# Reading a nanobody interface one variant at a time

The target is a bacterial tetratricopeptide repeat protein: MERQDLVLLMEAGYVYMGMGRFDEAREVFEGISVLSPASEIPLVALGTVFFATKQFERAVAFYKKALALKGDSSFARAYLGEALLFKGKKSEGIKELEKASLLDPSGTAGEFARSLMEAVKNGFVPPTKESHA

The starting nanobody, numbered sequentially along its chain: QVQLVETGGGLVQPGGSLKLSCAASGSIATLQKVGWYRQAPGKQRELVATMFLTGTAFSEDSVKGRFTISRDNAKNTVYLQMNSLKPEDTAVYYCNARALFDPDDEYWGQGTQVTVSS

In silico complex, binder last:
Amino acid sequence: MERQDLVLLMEAGYVYMGMGRFDEAREVFEGISVLSPASEIPLVALGTVFFATKQFERAVAFYKKALALKGDSSFARAYLGEALLFKGKKSEGIKELEKASLLDPSGTAGEFARSLMEAVKNGFVPPTKESHA
Amino acid sequence: QVQLVETGGGLVQPGGSLKLSCAASGSIATLQKVGWYRQAPGKQRELVATMFLTGTAFSEDSVKGRFTISRDNAKNTVYLQMNSLKPEDTAVYYCNARALFDPDDEYWGQGTQVTVSS
Repeated sequence: MERQDLVLLMEAGYVYMGMGRFDEAREVFEGISVLSPASEIPLVALGTVFFATKQFERAVAFYKKALALKGDSSFARAYLGEALLFKGKKSEGIKELEKASLLDPSGTAGEFARSLMEAVKNGFVPPTKESHA
Repeated sequence: QVQLVETGGGLVQPGGSLKLSCAASGSIATLQKVGWYRQAPGKQRELVATMFLTGTAFSEDSVKGRFTISRDNAKNTVYLQMNSLKPEDTAVYYCNARALFDPDDEYWGQGTQVTVSS
């Protein structure tokens, strides 16, 4: 699949997410993962769908699956760290955020990781309630 | 290329409220970060609030509990709800965004003036 087509399909999935149409977003990202089985990108996106629906254990599973394809994915590390924090695994979450920060010193995944670590330092406590679907 | 245009600024009394809007010329659904910055006369531009793709959002300590960032992807618009305004909130407020797929793509609006009369 060409990069231009991958980006367009990924954009469609994120538009569905933004509308709160999570089932449609998941179907799009699952389809992309079938079309591009070596890419970690749709797996990270699937993780964000489960995160948005408060299924943090499933989000963690998809982020780890993405890391199995690309161990130095700064987005997979950052979002894994976020999901671990929301699961109540603070120490594990901070470790992954630190890795993402080191992997991406100037990009947006690193920025996210550093912002979230700073918020935790200043007393941010994410809700730990999980939802099952 | 995304263009950002802020509206909703103006003159308000202390304790009042304003809601800023940032209209985007392209889709905001694929932006990793959207945020609001402000710059008071003679001061450096400072971050006010940020929202990331996952929906996780932060307000800086100086405005925590008073300012809330939000977005409406269907309208391609980012908002800043500003409550309990103080004279020290007087500044030009800028909308900012960073792309998900092109990390060097950062976009800034032209700014909107907020003045809180003392």

Nothing here is measured in a lab: all structures and outcomes are computed predictions.

## CDR1 and CDR3 near the target's F75

What happens when the binder's CDR1 takes the mutation Q32Y? Predicted affinity falls sharply. Glutamine rests against the target's F75 and T108 and hydrogen-bonds to its Y79. Tyrosine keeps only the T108 contact, and the binder's K33 stops packing against the target's E111. The rigid ring probably cannot settle where the slimmer amide does, and the starting design remains the baseline.

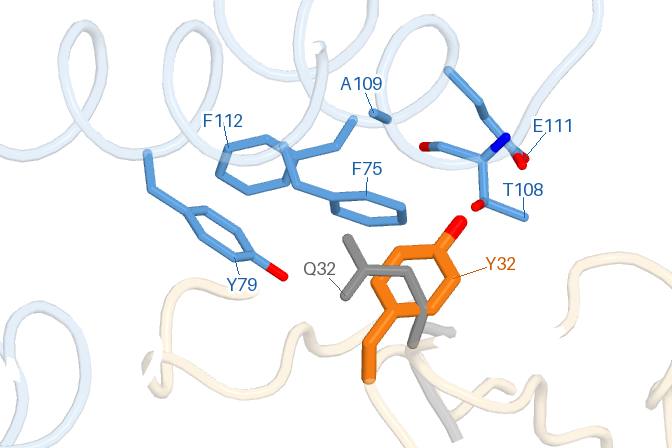
Q32Y near the target's F75, Y79 and T108, with the old side chain gray, the new one orange and target residues blue. The close-ups each come from a single predicted structure, whose polar contacts are dashed; the text counts only contacts that most of the models share.

How does L100M, in CDR3, compare? It is computed to be favorable and becomes the baseline. Leucine touches the target's Y14 and F75, methionine only Y14. CDR2 adjusts too: the binder's F52 trades the target's S115 for T108, and its T56 reaches the target's F112, while its T54 lets go of the target's F51 and E82. Methionine's flexibility may allow a better overall seating, though these exchanges offer no clear explanation.

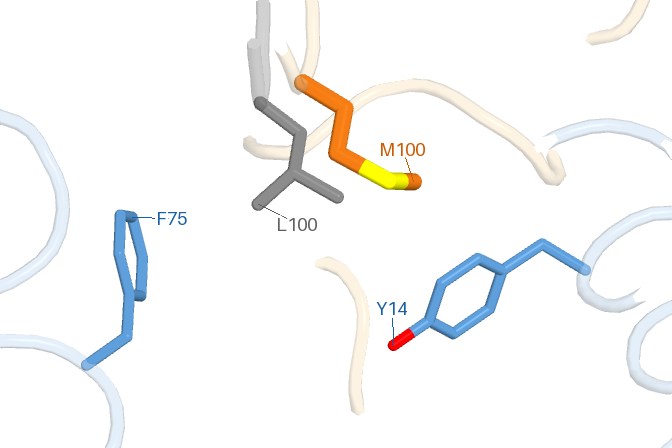
L100M beside the target's Y14 and F75.

And M100Q, at the same position? This is predicted to destabilize the complex severely, so methionine stays. Glutamine leaves the target's Y14 for F75, and the CDR2 changes reverse. Since glutamine is about as long as methionine, the likely trouble is a polar tip where the aromatic Y14 suits a hydrophobic partner.

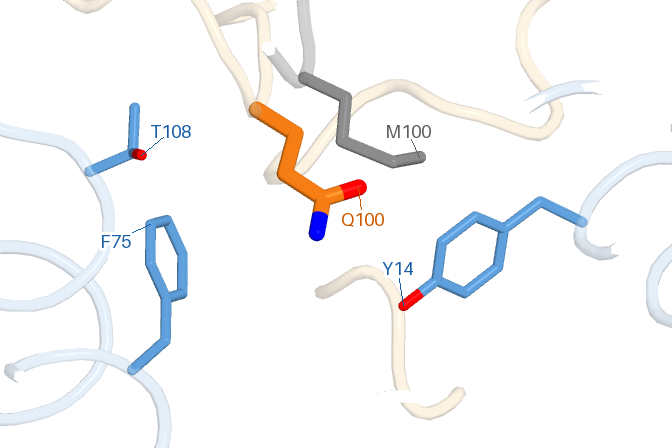
M100Q with the target's Y14, F75 and T108.

## Across the three loops

What comes of combining A29S in CDR1, L53F in CDR2 and E106Q in CDR3? The variant is computed to be strongly unfavorable and is dropped. In the baseline, A29 grazes the target's Y14, V15 and G18, L53 leans on Y14, and the binder's E106 has no lasting contact. The variant cannot be placed reliably on the target. A new hydroxyl or a larger ring near Y14 could be responsible, but the three mutations cannot be separated.

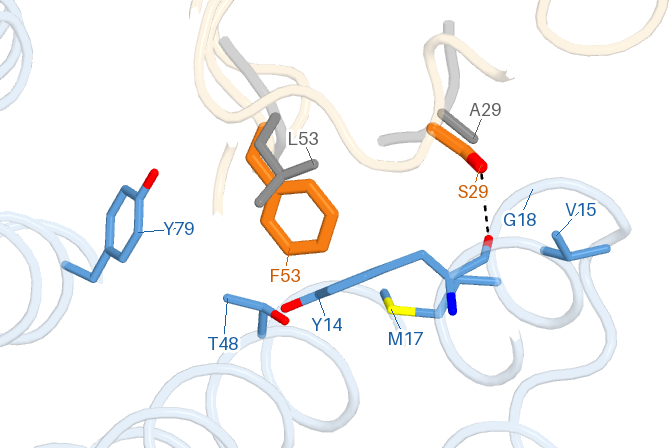
L53F and A29S near the target's Y14, V15 and G18.

Does R98K in CDR3 make a difference? Predicted affinity is essentially unchanged. Both positively charged side chains only brush the target's T108, suggesting that little depends on arginine's particular shape in this baseline. R98 stays.

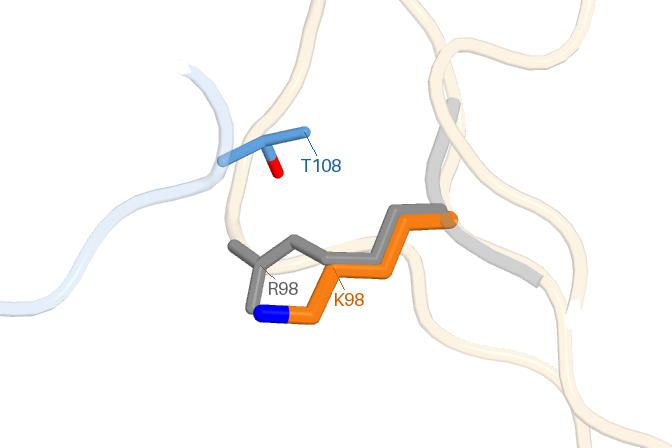
R98K next to the target's T108.

What about T56S in CDR2 together with P103E in CDR3? The pair is predicted to stabilize the complex, and both enter the baseline. Serine preserves threonine's hydrogen bond to the target's E82 and its contact with F112. Where proline had no consistent partner, glutamate lies against the target's G107 and T108 and hydrogen-bonds to both the backbone and side chain of T108, although it also approaches the target's negatively charged D104. The new bonds are a plausible source of the gain, but neither mutation is tried alone.

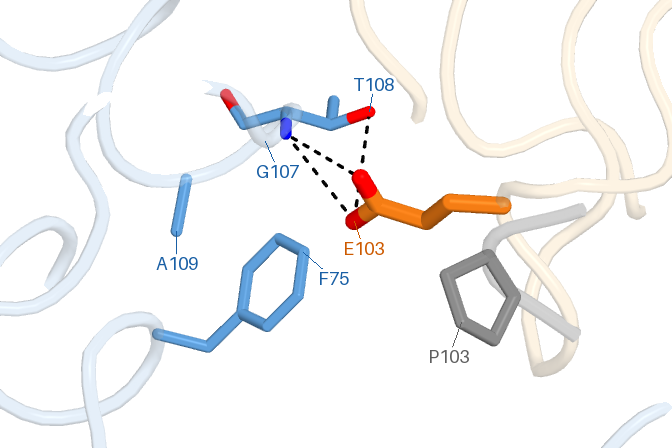
P103E with the target's F75, G107 and T108.

How does the binder respond to L31F and K33R in CDR1, plus M100L in CDR3? Predicted affinity rises, and all three are carried forward. Position 31 makes no regular target contact with either residue. R33 keeps lysine's salt bridge to the target's E111 and adds packing against T108, while the restored L100 reaches the target's M10 and E11 as well as Y14.

Elsewhere, the binder's R98 gains a hydrogen bond to the target's T108, its E103 loses its packing there, and its F101 loses a backbone hydrogen bond to the target's R3. Broader contact at 33 and 100 may outweigh the losses. Because the mutations arrive together, this does not show that leucine alone beats methionine.

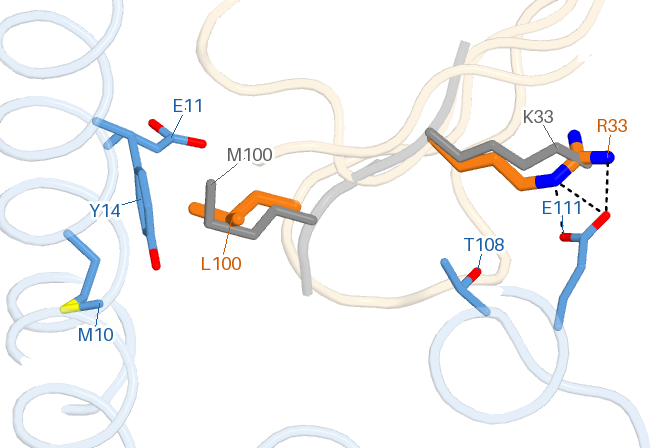
K33R and M100L among the target's M10, E11, Y14, T108 and E111.

## Single positions around the target's T108, Y14 and E11

What does E103M do in CDR3? It is computed to be highly unfavorable, and glutamate stays. By now E103 only skims the target's F75, G107 and T108, yet with methionine no dependable binding arrangement emerges. Such light contacts do not explain the loss, though the carboxylate's charge or hydrogen-bonding ability may matter.

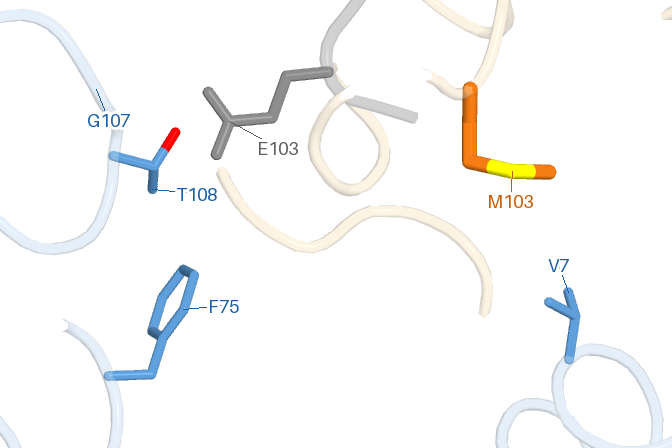
E103M laid onto the earlier design's pose, near the target's F75, G107 and T108.

What follows from L53S in CDR2? Predicted affinity drops steeply, so the baseline keeps leucine. L53 sits against the target's Y14, and with serine the binder's placement becomes uncertain. A short, polar side chain presumably cannot supply the hydrophobic surface that this ring needs.

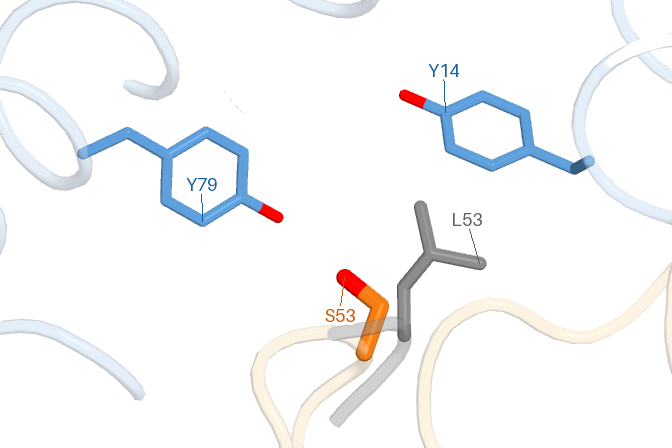
L53S laid onto the earlier design's pose, beside the target's Y14 and Y79.

How does T30D fare in CDR1? It is predicted to destabilize the complex greatly and is set aside. Threonine packs against the target's E11, whereas the aspartate variant has no convincing docked structure. Repulsion between two neighboring negative charges is the natural inference.

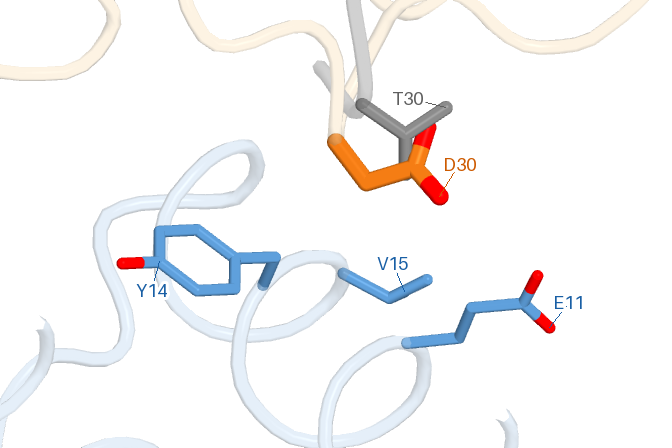
T30D with the target's E11, Y14 and V15.

## CDR2 and its neighboring loops

What is the effect of F52Y in CDR2? It is computed to be about neutral, and phenylalanine stays. Both rings lie against the target's T108, E111 and F112. Tyrosine adds a hydrogen bond to E111, and the binder's Q32 regains one to the target's Y79. Extra hydrogen bonds need not help, perhaps because these polar groups give up bonds to water to form them.

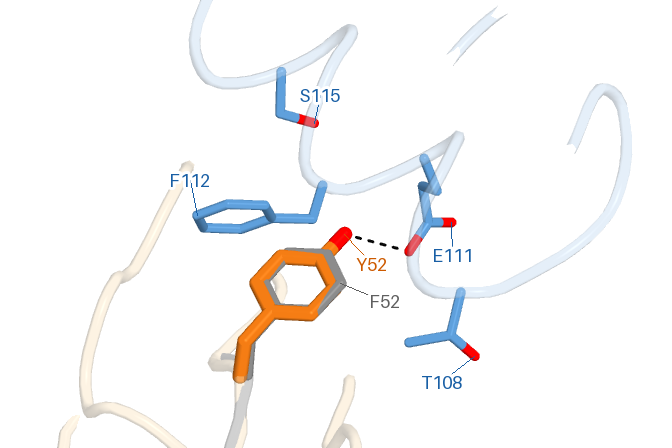
F52Y against the target's T108, E111 and F112.

Where do A29S in CDR1 and S56V in CDR2 lead together? Predicted affinity falls a long way, and neither is kept. The baseline's A29 lightly touches the target near V15, while S56 bonds to the target's E82 and contacts F112. The variant has no trustworthy placement. Valine lacks the hydroxyl that serine and threonine both offer E82, but A29S also appeared in an earlier unfavorable combination, so either mutation could be responsible.

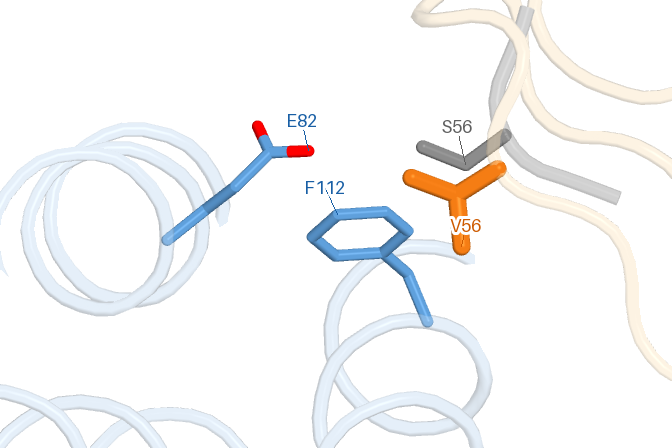
S56V laid onto the earlier design's pose, with the target's E82 and F112.

What if A29L in CDR1 is paired with E103T in CDR3? The combination is computed to be very unfavorable, leaving the baseline as it is. A29's faint contacts with the target's Y14, V15 and G18 disappear, as do those of E103 around the target's T108, and the binder's R33 no longer packs on T108. Leucine may be too bulky here, or the glutamate may again be missed.

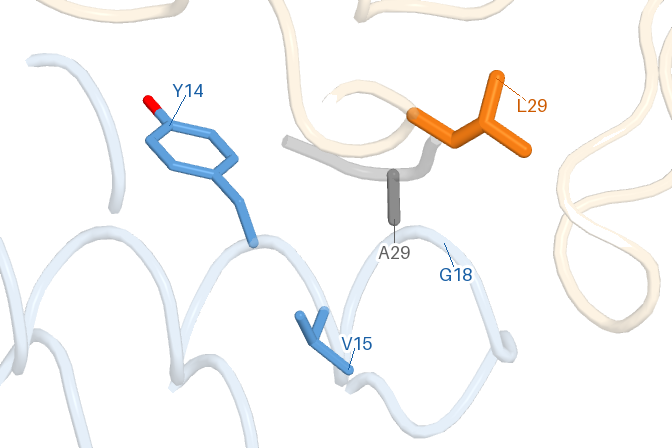
A29L near the target's Y14, V15 and G18.

What about T50I, in CDR2? A large destabilization of the complex is predicted, so threonine remains. T50 makes only glancing contact with the target's E111, yet the isoleucine variant cannot be docked with confidence. The contacts leave this unexplained, although extra bulk or the missing hydroxyl might disturb neighboring binder side chains.

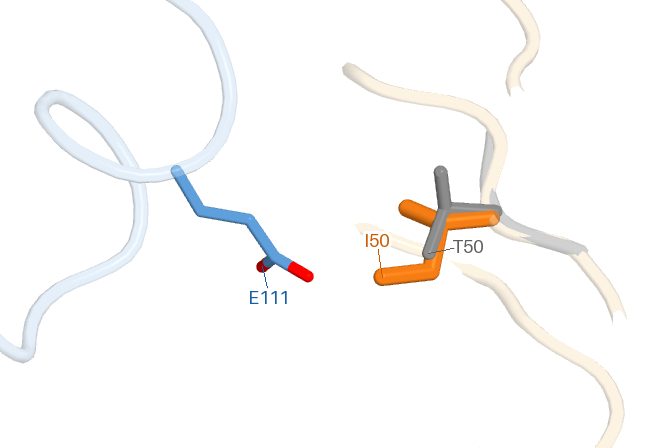
T50I laid onto the earlier design's pose, near the target's E111.

How do Q32R in CDR1 and F52R in CDR2 perform as a pair? Predicted affinity plunges, and both are discarded. The baseline's Q32 contacts the target's F75 and T108, and its F52 covers the target's T108, E111 and F112. With two arginines, no reliable complex is modelled. Long, charged side chains probably suit this partly aromatic surface poorly, especially alongside the binder's R33, though their separate effects are unknown.

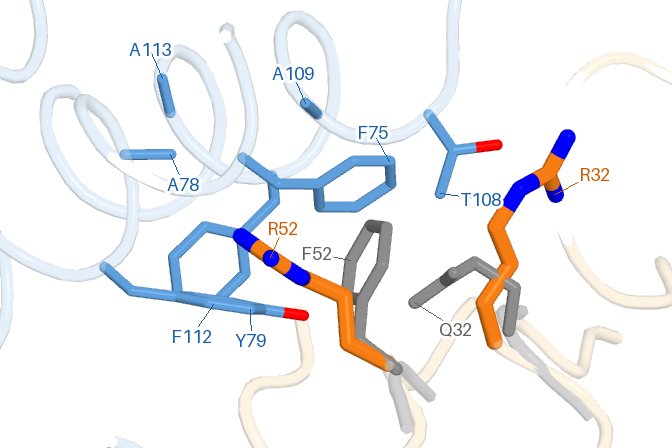
F52R and Q32R laid onto the earlier design's pose, around the target's F75, Y79, T108 and F112.

## The whole interface

The best design carries L31F, K33R, T56S and P103E, with position 100 back at leucine. Its interface is modelled with confidence, and its predicted affinity is far above that of the start.

Its sequence is: QVQLVETGGGLVQPGGSLKLSCAASGSIATFQRVGWYRQAPGKQRELVATMFLTGSAFSEDSVKGRFTISRDNAKNTVYLQMNSLKPEDTAVYYCNARALFDEDDEYWGQGTQVTVSS

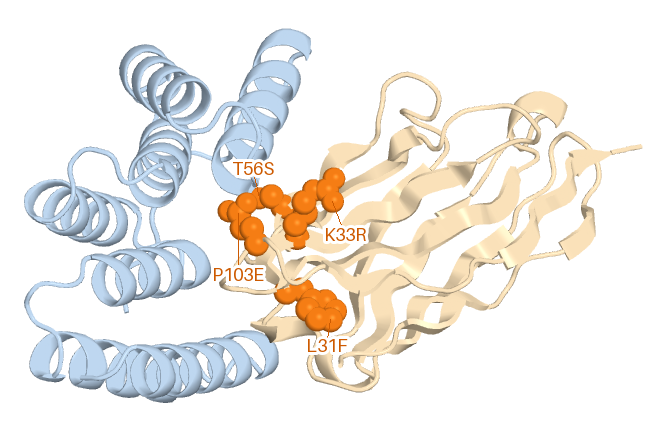
The final complex, with the target pale blue, the binder pale orange and side chains that differ from the start as orange spheres.

The predictions favor hydrophobic cover for the target's Y14, from leucine at binder position 53 and leucine or methionine at 100. The binder's F101 extends that cover to the target's V7, M10 and I41. Around the target's T108, E111 and F112, they favor an aromatic ring at 52, glutamine at 32 and a positive charge at 33 to pair with E111. The best design also keeps a small hydroxyl side chain at 56 for the target's E82, along with threonine at 30 and 50 and glutamate at 103.

They argue against polar replacements at 53 and 100, a negative charge at 30 beside the target's E11, and tyrosine at 32. Alanine is the cautious choice at 29, although its replacements appear only in combinations. Lightly touching positions are not necessarily free to change: T50I and E103M each carry a large predicted cost.